Reshaping a nanobody against a bacterial transcriptional regulator

The target is a predicted transcriptional regulator from Eubacteriales, or possibly one domain of it: MAISYKKLWKMLIDKDLSKTELTRIAGLSTNAMAKLGRNEDVRVTTLEKLCTTLDCKLDDIVEFIPDQQQSERGD

The binder is a 116-residue nanobody that starts as: EVQLVESGGGLVQAGGSLGLSCSASGLTSNFLYLGWYRQAPGKQREFVARIFSVGITMYADTVKGRFTISRDNAKNTVYLQMNSLKPEDTAVYYCSSRYLSGARYWGQGTLVTVSS

Modelled complex:
Amino acid sequence: MAISYKKLWKMLIDKDLSKTELTRIAGLSTNAMAKLGRNEDVRVTTLEKLCTTLDCKLDDIVEFIPDQQQSERGD
Amino acid sequence: EVQLVESGGGLVQAGGSLGLSCSASGLTSNFLYLGWYRQAPGKQREFVARIFSVGITMYADTVKGRFTISRDNAKNTVYLQMNSLKPEDTAVYYCSSRYLSGARYWGQGTLVTVSS
């Protein structure tokens, strides 16, 4: 199971927010932000902070990609 | 509807100080940030400072240490204190708001002229 935060980055562009600004307003650590940038696992509390700050749902920022389907999609 | 009105612009000597204010009527609690932008003649409008609804402030590198943004929540007013002014700070200063929805509003601007 692969994780993608692509939707999050698109949302930041739409809202004219930098990653630095998001880190500060959501109260994230730099390590948590780095993991998001690398599409790695983060704590559920990190996801909660993001959704609260951005007034959105988890589905708006996180996507799960089944491992068997990744090579077939070419993304 | 959101209306932003700037005041406090004027002529000031280099090294001097000037305070700007922006009255925000119709501002709802779901705003993302309020801020100041500026546009010198013949230049693109540039970011100066913003204050997020949660109280975090951000500044352009060119104004850090000289400018301070603050907000009076009770009056829906945002302020920009400008110290150690330079001729390069001469511009029309615009107040702006951004909402979580993506909506953005602009004031009409106030002219700041810094003479050498």
């Amino acid at each position: 199971m692969a994780i993608s935060y692509k939707k999050l980055w698109k949302m930041l562009i739409d809202k004219d927010l930098s990653k630095t600004e998001l880190t500060r307003i959501a109260g994230l650590s730099t390590n948590a932000m780095a993991k998001l940038g690398r599409n790695e696992d983060v704590r559920v509390t990190t996801l909660e902070k993001l959704c609260t700050t951005l007034d959105c749902k988890l589905d708006d920022i996180v996507e799960f990609i089944p491992d068997q389907q990744q090579s077939e999609r070419g993304d | 509807e959101v209306q932003l009105v700037e005041s406090g612009g004027g002529l000031v000597q280099a090294g001097g100080s000037l305070g700007l204010s922006c009255s925000a009527s119709g501002l709802t609690s779901n705003f993302l940030y309020l801020g100041w932008y500026r546009q010198a003649p013949g230049k693109q409008r540039e970011f100066v400072a913003r204050i997020f609804s949660v109280g975090i402030t951000m500044y352009a590198d060119t104004v850090k240490g000289r400018f301070t943004i603050s907000r009076d929540n009770a009056k829906n007013t945002v302020y920009l204190q400008m110290n150690s002014l330079k001729p390069e700070d001469t511009a029309v200063y615009y107040c702006s708001s951004r909402y979580l929805s993506g909506a953005r509003y602009w004031g009409q601007g106030t002219l700041v002229t810094v003479s050498s």

The target site comprises helix residues Lys15, Glu21, Arg24, Ile25, Thr53 and Leu54, with loop residues Asp16, Leu17 and Asp55. Numbering runs sequentially along each chain, without an antibody scheme. Every structure and binding outcome here is computed rather than measured.

Each round alters the baseline, the best design so far, in its binding loops (CDR1, CDR2 and CDR3). The first baseline is the starting nanobody, which cannot be placed reliably on the target.

Round 1. What happens on changing the binder's Leu100 to Asp, at a CDR3 position whose contacts are unknown? Prediction: The variant is expected to bind more weakly and is dropped. A charge replaces a hydrophobic side chain, but neither design has a dependable pose to explain the loss.

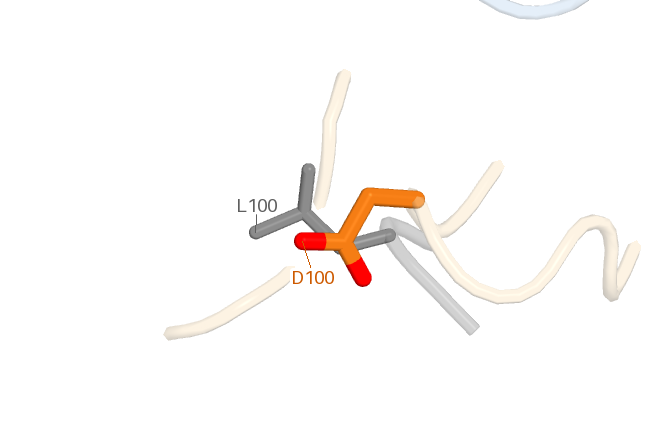
Leu100 to Asp, with the old binder overlaid on the new pose, the old side chain gray and the new orange; target residues, blue in other close-ups, are too distant to draw. Each close-up shows one of several predicted models, with close polar atoms joined by dashes; the text goes by what most predictions agree on, which may be fewer bonds.

Round 2. How does the binder fare with Leu32 to Ile in CDR1 and Ile56 to Glu in CDR2, neither with known partners? Prediction: Computed affinity decreases, so the baseline stays. Placement remains uncertain, and the altered branching cannot be judged apart from the added charge.

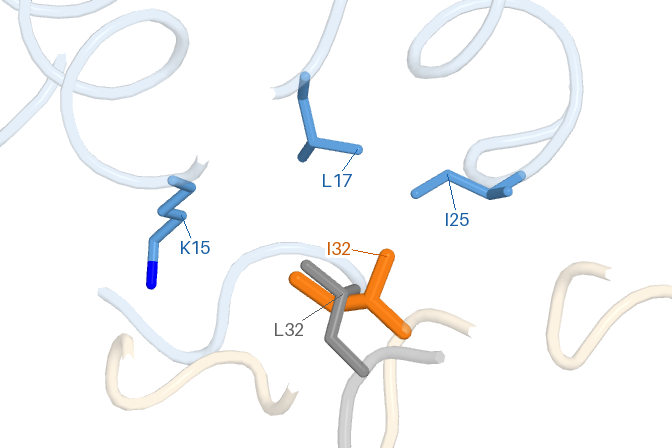
Leu32 to Ile, with target Lys15, Leu17 and Ile25.

Round 3. The partners of the binder's Tyr33, in CDR1, are also undefined. What does Tyr33 to Arg do? Prediction: This design is predicted to bind more weakly, and tyrosine stays. The complex is still unresolved, leaving open whether the missing ring or the new charge matters.

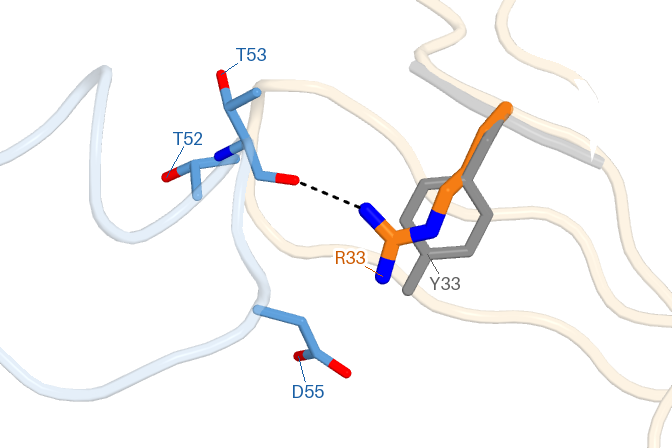
Tyr33 to Arg, with the old binder overlaid on the new pose beside target Thr52, Thr53 and Asp55.

Round 4. What about Phe52 to Arg in the binder's CDR2, again without established contacts? Prediction: Modelled affinity decreases, and the baseline keeps phenylalanine. No trustworthy arrangement emerges to show why.

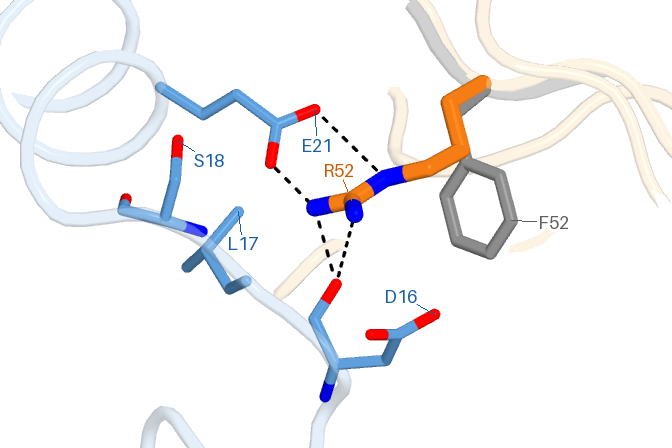
Phe52 to Arg, with the old binder overlaid on the new pose beside target Asp16, Leu17, Ser18 and Glu21.

Round 5. Arg98 to Leu removes a charge with no known partner from the binder's CDR3. Which way does binding move? Prediction: The nanobody is predicted to bind more tightly and becomes the baseline. It now takes a well-defined pose, with Leu98 against target Lys15. Leucine plausibly suits the lysine's hydrocarbon stem, whereas arginine could repel its positive tip.

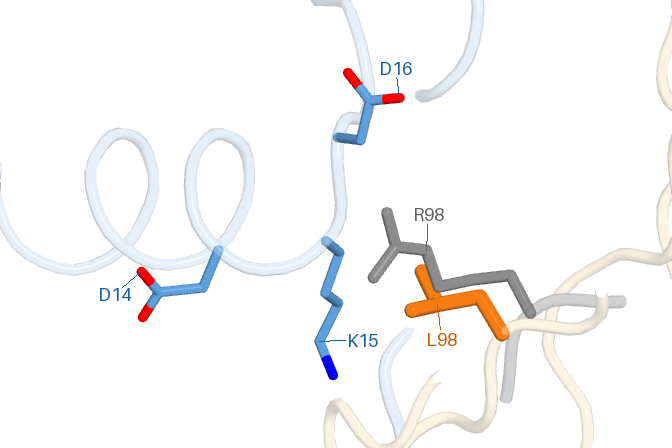
Arg98 to Leu, with target Asp14, Lys15 and Asp16.

Round 6. Binder Ile56 rests on target Arg24 and Ile25, while Gly102 in CDR3 grazes target Lys15. What follows from Ile56 to Tyr with Gly102 to Arg? Prediction: Computed affinity decreases sharply, and both are discarded. The pose becomes uncertain. Either a bulky ring at 56 or a positive charge near the lysine could be responsible.

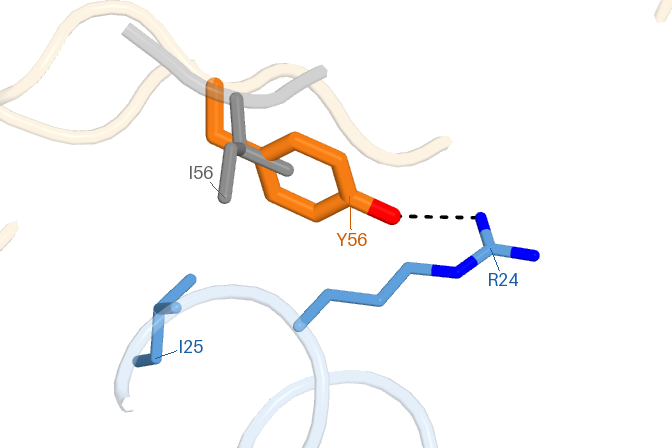
Ile56 to Tyr, with target Arg24 and Ile25.

Round 7. Ser101 in the binder's CDR3 only brushes target Lys15. What is the effect of Ser101 to Arg? Prediction: Expected affinity is about the same, so serine stays. The arginine lies against target Asp55 and forms a salt bridge, whose benefit may be offset by the cost of shedding water and immobilizing a long side chain.

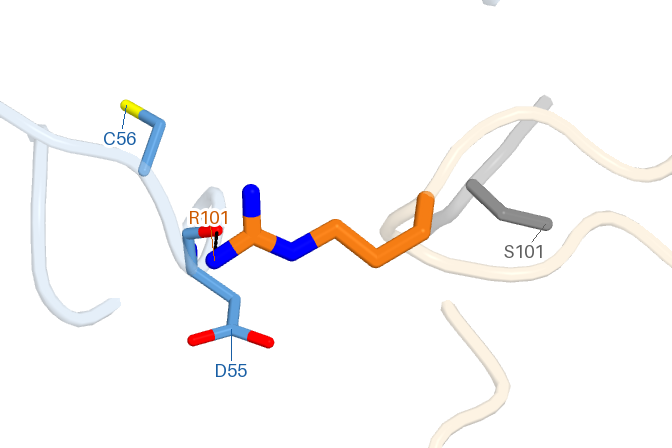
Ser101 to Arg, with target Asp55 and Cys56.

Round 8. Binder Phe52 covers target Leu17, Glu21 and Ile25. Binder Leu100 meets target Leu54 and Asp55 and makes a backbone hydrogen bond to Lys15. How do Phe52 to Leu and Leu100 to Ser fare? Prediction: The design is modelled to bind more weakly and is set aside. Its position is no longer clear. Both substitutions remove nonpolar surface, so either may weaken packing.

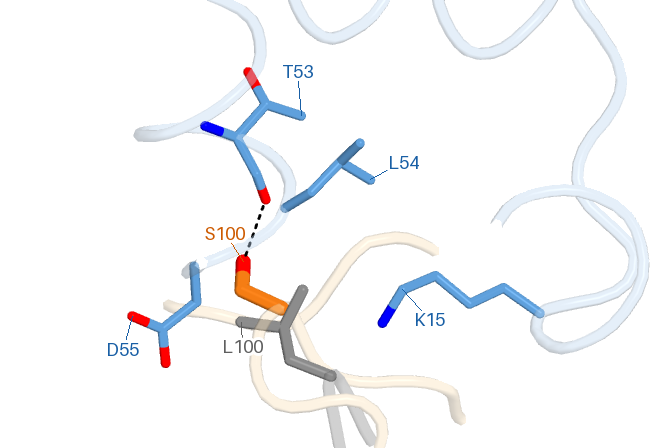
Leu100 to Ser, with target Lys15, Thr53, Leu54 and Asp55.

Round 9. Binder Leu32 leans on target Lys15. What comes of Leu32 to Tyr alone? Prediction: There is a large decrease in predicted affinity, and the baseline stands. No reliable pose remains. One possibility is that the tyrosine hydroxyl lacks a partner among the target's nearby hydrophobic side chains.

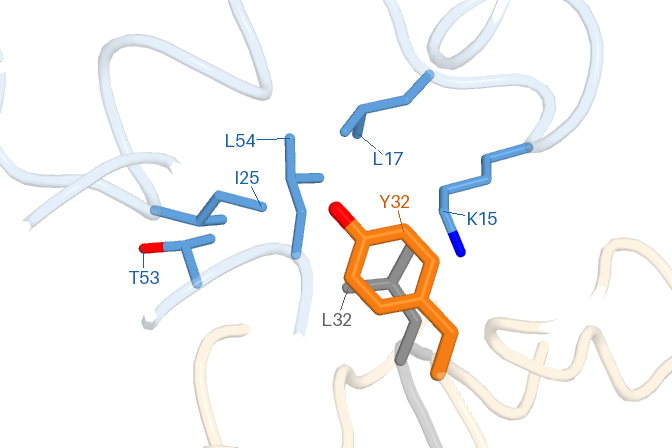
Leu32 to Tyr, with target Lys15, Leu17, Ile25, Thr53 and Leu54.

Round 10. With binder Leu32 on target Lys15, and binder Ile56 on target Arg24 and Ile25, what do Leu32 to Gly and Ile56 to Phe do? Prediction: The variant is expected to bind far more weakly, and neither substitution is kept. Its placement is doubtful. Glycine may remove packing and loosen CDR1, or the ring may fit poorly at 56.

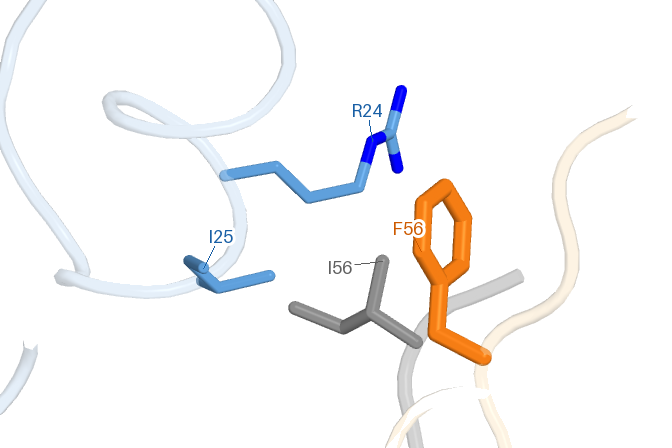
Ile56 to Phe, with target Arg24 and Ile25.

Round 11. Met58 in the binder's CDR2 lies against target Glu21 and Arg24. What does Met58 to Ser bring? Prediction: Computed affinity increases greatly, giving a new baseline. Ser58 touches target Glu21 and hydrogen-bonds to it. Elsewhere, binder framework residue Tyr37 gains contact with target Asp16, while binder Val54 loses its packing on target Ile25. A small hydroxyl side chain probably suits the carboxylate and lets the nanobody settle differently.

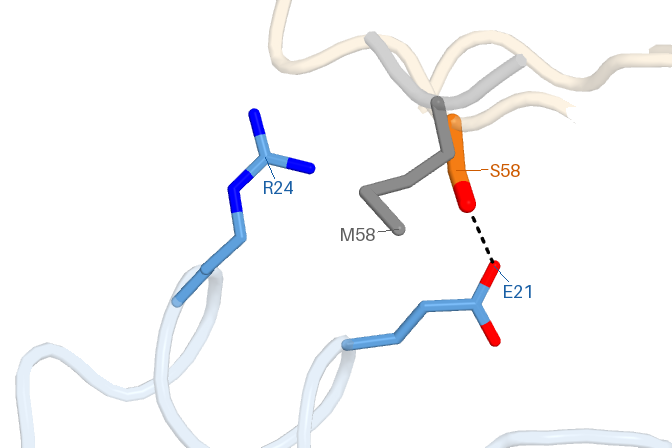
Met58 to Ser, with target Glu21 and Arg24.

Round 12. Binder Phe52 still sits on target Leu17, Glu21 and Ile25. How does this patch respond to Phe52 to Trp? Prediction: The nanobody is predicted to bind much more weakly, so phenylalanine remains. The complex loses its defined arrangement, suggesting that the larger double ring does not fit.

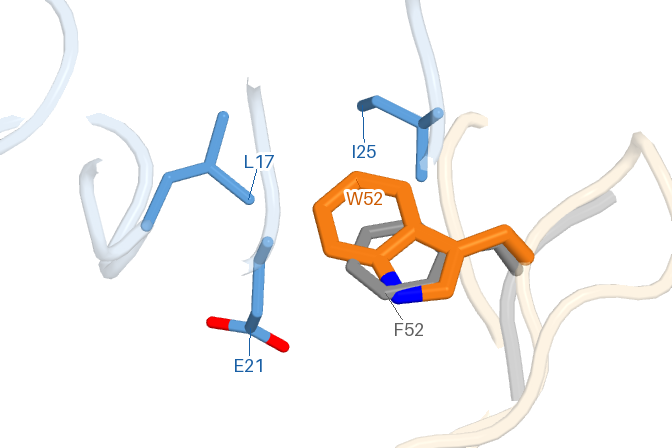
Phe52 to Trp, with target Leu17, Glu21 and Ile25.

Round 13. Binder Tyr33 hydrogen-bonds to the target backbone at Lys15 and rests on Leu17, while Val54 in CDR2 skims target Ile25. What happens with Tyr33 to Lys and Val54 to Leu? Prediction: Modelled affinity decreases steeply, leaving the baseline unchanged. The binder cannot be placed with confidence. Trading tyrosine's contacts for a positive charge near target Lys15 is a plausible cause, though the larger leucine may contribute.

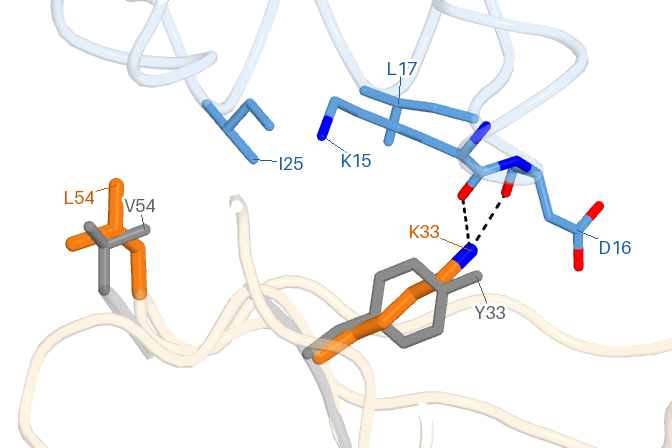
Tyr33 to Lys and Val54 to Leu, with target Lys15, Asp16, Leu17 and Ile25.

Round 14. Thr57 in the binder's CDR2 makes a backbone hydrogen bond to target Arg24. What does Thr57 to Ile do? Prediction: Computed affinity is essentially unchanged, and threonine is retained. The bond persists, and binder Val54 regains packing on target Ile25. The side chain probably matters little because the main chain makes the bond.

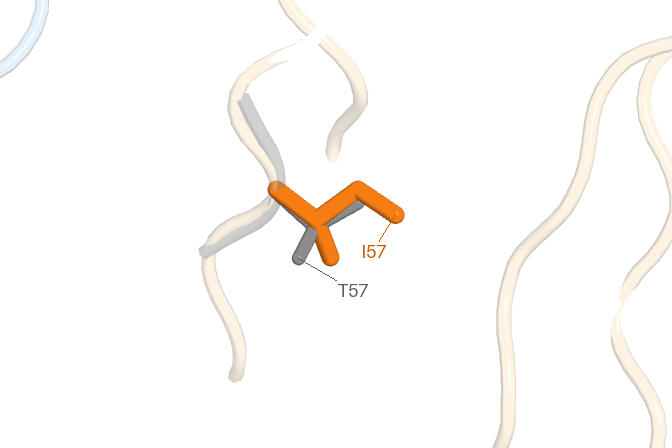
Thr57 to Ile, with no target residue near enough to draw.

Round 15. Binder Tyr33 engages target Lys15 and Leu17, and binder Phe52 meets target Leu17, Glu21 and Ile25. What if Tyr33 to Lys is paired with Phe52 to Leu? Prediction: This variant is expected to bind far more weakly and is dropped. It has no dependable pose. Removing both rings may strip the packing around target Leu17, although their separate shares are unknown.

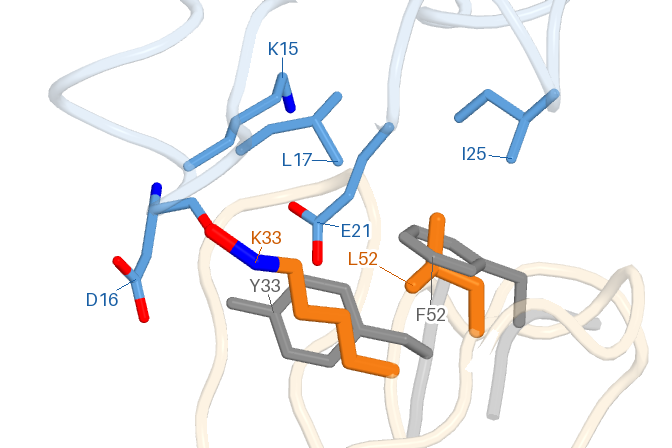
Tyr33 to Lys and Phe52 to Leu, with target Lys15, Asp16, Leu17, Glu21 and Ile25.

Round 16. Binder Ser58 hydrogen-bonds to target Glu21, and Tyr99 in CDR3 just reaches target Lys15. Where do Ser58 to Tyr and Tyr99 to Asp lead? Prediction: Expected affinity decreases greatly, and the baseline holds. Tyr58 lies on target Glu21 and Arg24 without that hydrogen bond, while Asp99 remains marginal. Binder Tyr37 loses its packing on target Asp16, and binder Thr57 and Leu100 lose their backbone bonds to target Arg24 and Lys15. Bulk at 58 may shift the whole interface, but the aspartate's role cannot be excluded.

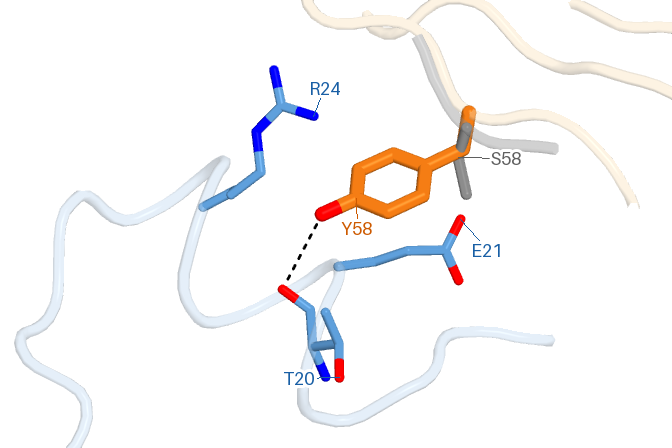
Ser58 to Tyr, with target Thr20, Glu21 and Arg24.

Round 17. Binder Leu32 now only grazes target Lys15, Leu17, Ile25 and Thr53. Binder Leu100 meets target Leu54 and Asp55, with its backbone bonded to Lys15. How do Leu32 to Phe and Leu100 to Tyr fare? Prediction: The design is predicted to bind more tightly and becomes the baseline. Phe32 presses against target Lys15, Leu17, Ile25 and Leu54, Tyr100 keeps the leucine's contacts, and binder Arg50 loses packing on target Glu21. Phenylalanine may fill hydrophobic space without the hydroxyl suspected in round 9, but neither substitution can be credited alone.

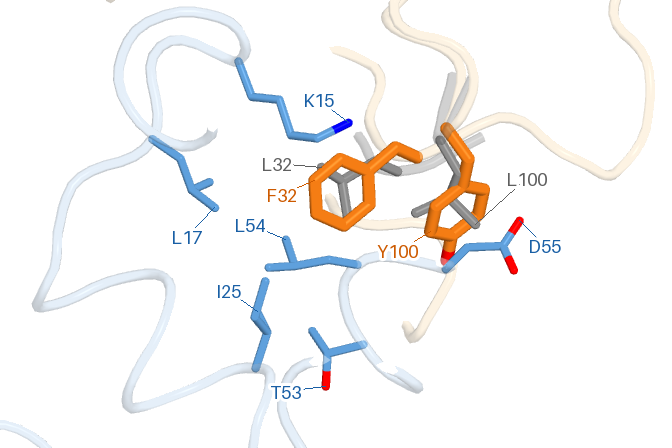
Leu32 to Phe and Leu100 to Tyr, with target Lys15, Leu17, Ile25, Thr53, Leu54 and Asp55.

Round 18. Binder Ile56 lies against target Arg24 and Ile25. What results from Ile56 to Arg? Prediction: Modelled affinity decreases sharply, so isoleucine stays. Arg56 still touches target Ile25 but brings its positive charge close to target Arg24, making repulsion the likely cause.

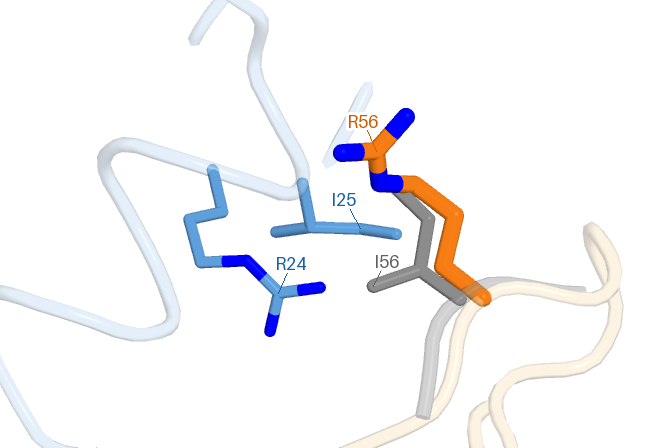
Ile56 to Arg, with target Arg24 and Ile25.

The best design is the baseline from round 17, carrying Leu32 to Phe, Met58 to Ser, Arg98 to Leu and Leu100 to Tyr. It has a confidently modelled interface and is predicted to bind far more tightly than the start.

Its sequence is: EVQLVESGGGLVQAGGSLGLSCSASGLTSNFFYLGWYRQAPGKQREFVARIFSVGITSYADTVKGRFTISRDNAKNTVYLQMNSLKPEDTAVYYCSSLYYSGARYWGQGTLVTVSS

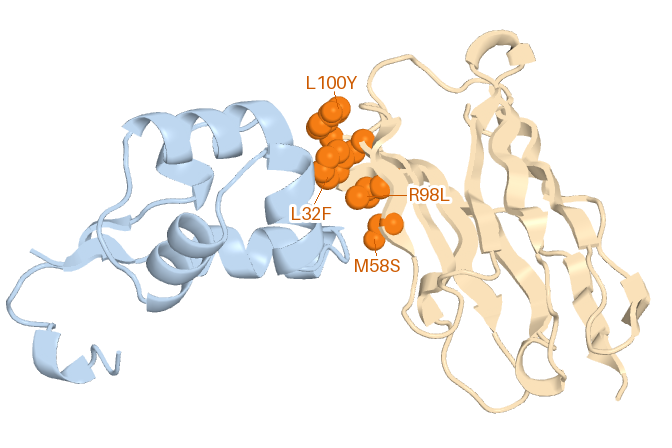
The final complex, with the target pale blue, the binder pale orange and side chains that differ from the start as orange spheres.

The predictions favor a binder that covers the target's Leu17 and Ile25 with nonpolar side chains: phenylalanines at 32 and 52 touch both, and isoleucine at 56 spans target Ile25 and Arg24. In CDR3, they favor an uncharged leucine at 98 against target Lys15, and a large side chain such as tyrosine at 100 over target Leu54 and Asp55.

Polar contacts surround this core. Binder Tyr33 bonds to the target backbone at Lys15, binder Tyr37 to target Asp16, and the small binder Ser58 to target Glu21, while binder Arg50 forms salt bridges with both acids. Positions 37 and 50 are never varied, so their importance is inferred from structure alone. The binder's backbone at 57 and 100 adds hydrogen bonds to target Arg24 and Lys15.

The predictions disfavor arginine at binder positions 33, 52, 56 and 98, tyrosine at 32, tryptophan at 52 and, probably, bulk at 58. Rings at 56, lysine at 33 and leucine at 52 are also suspect, though seen only in paired substitutions.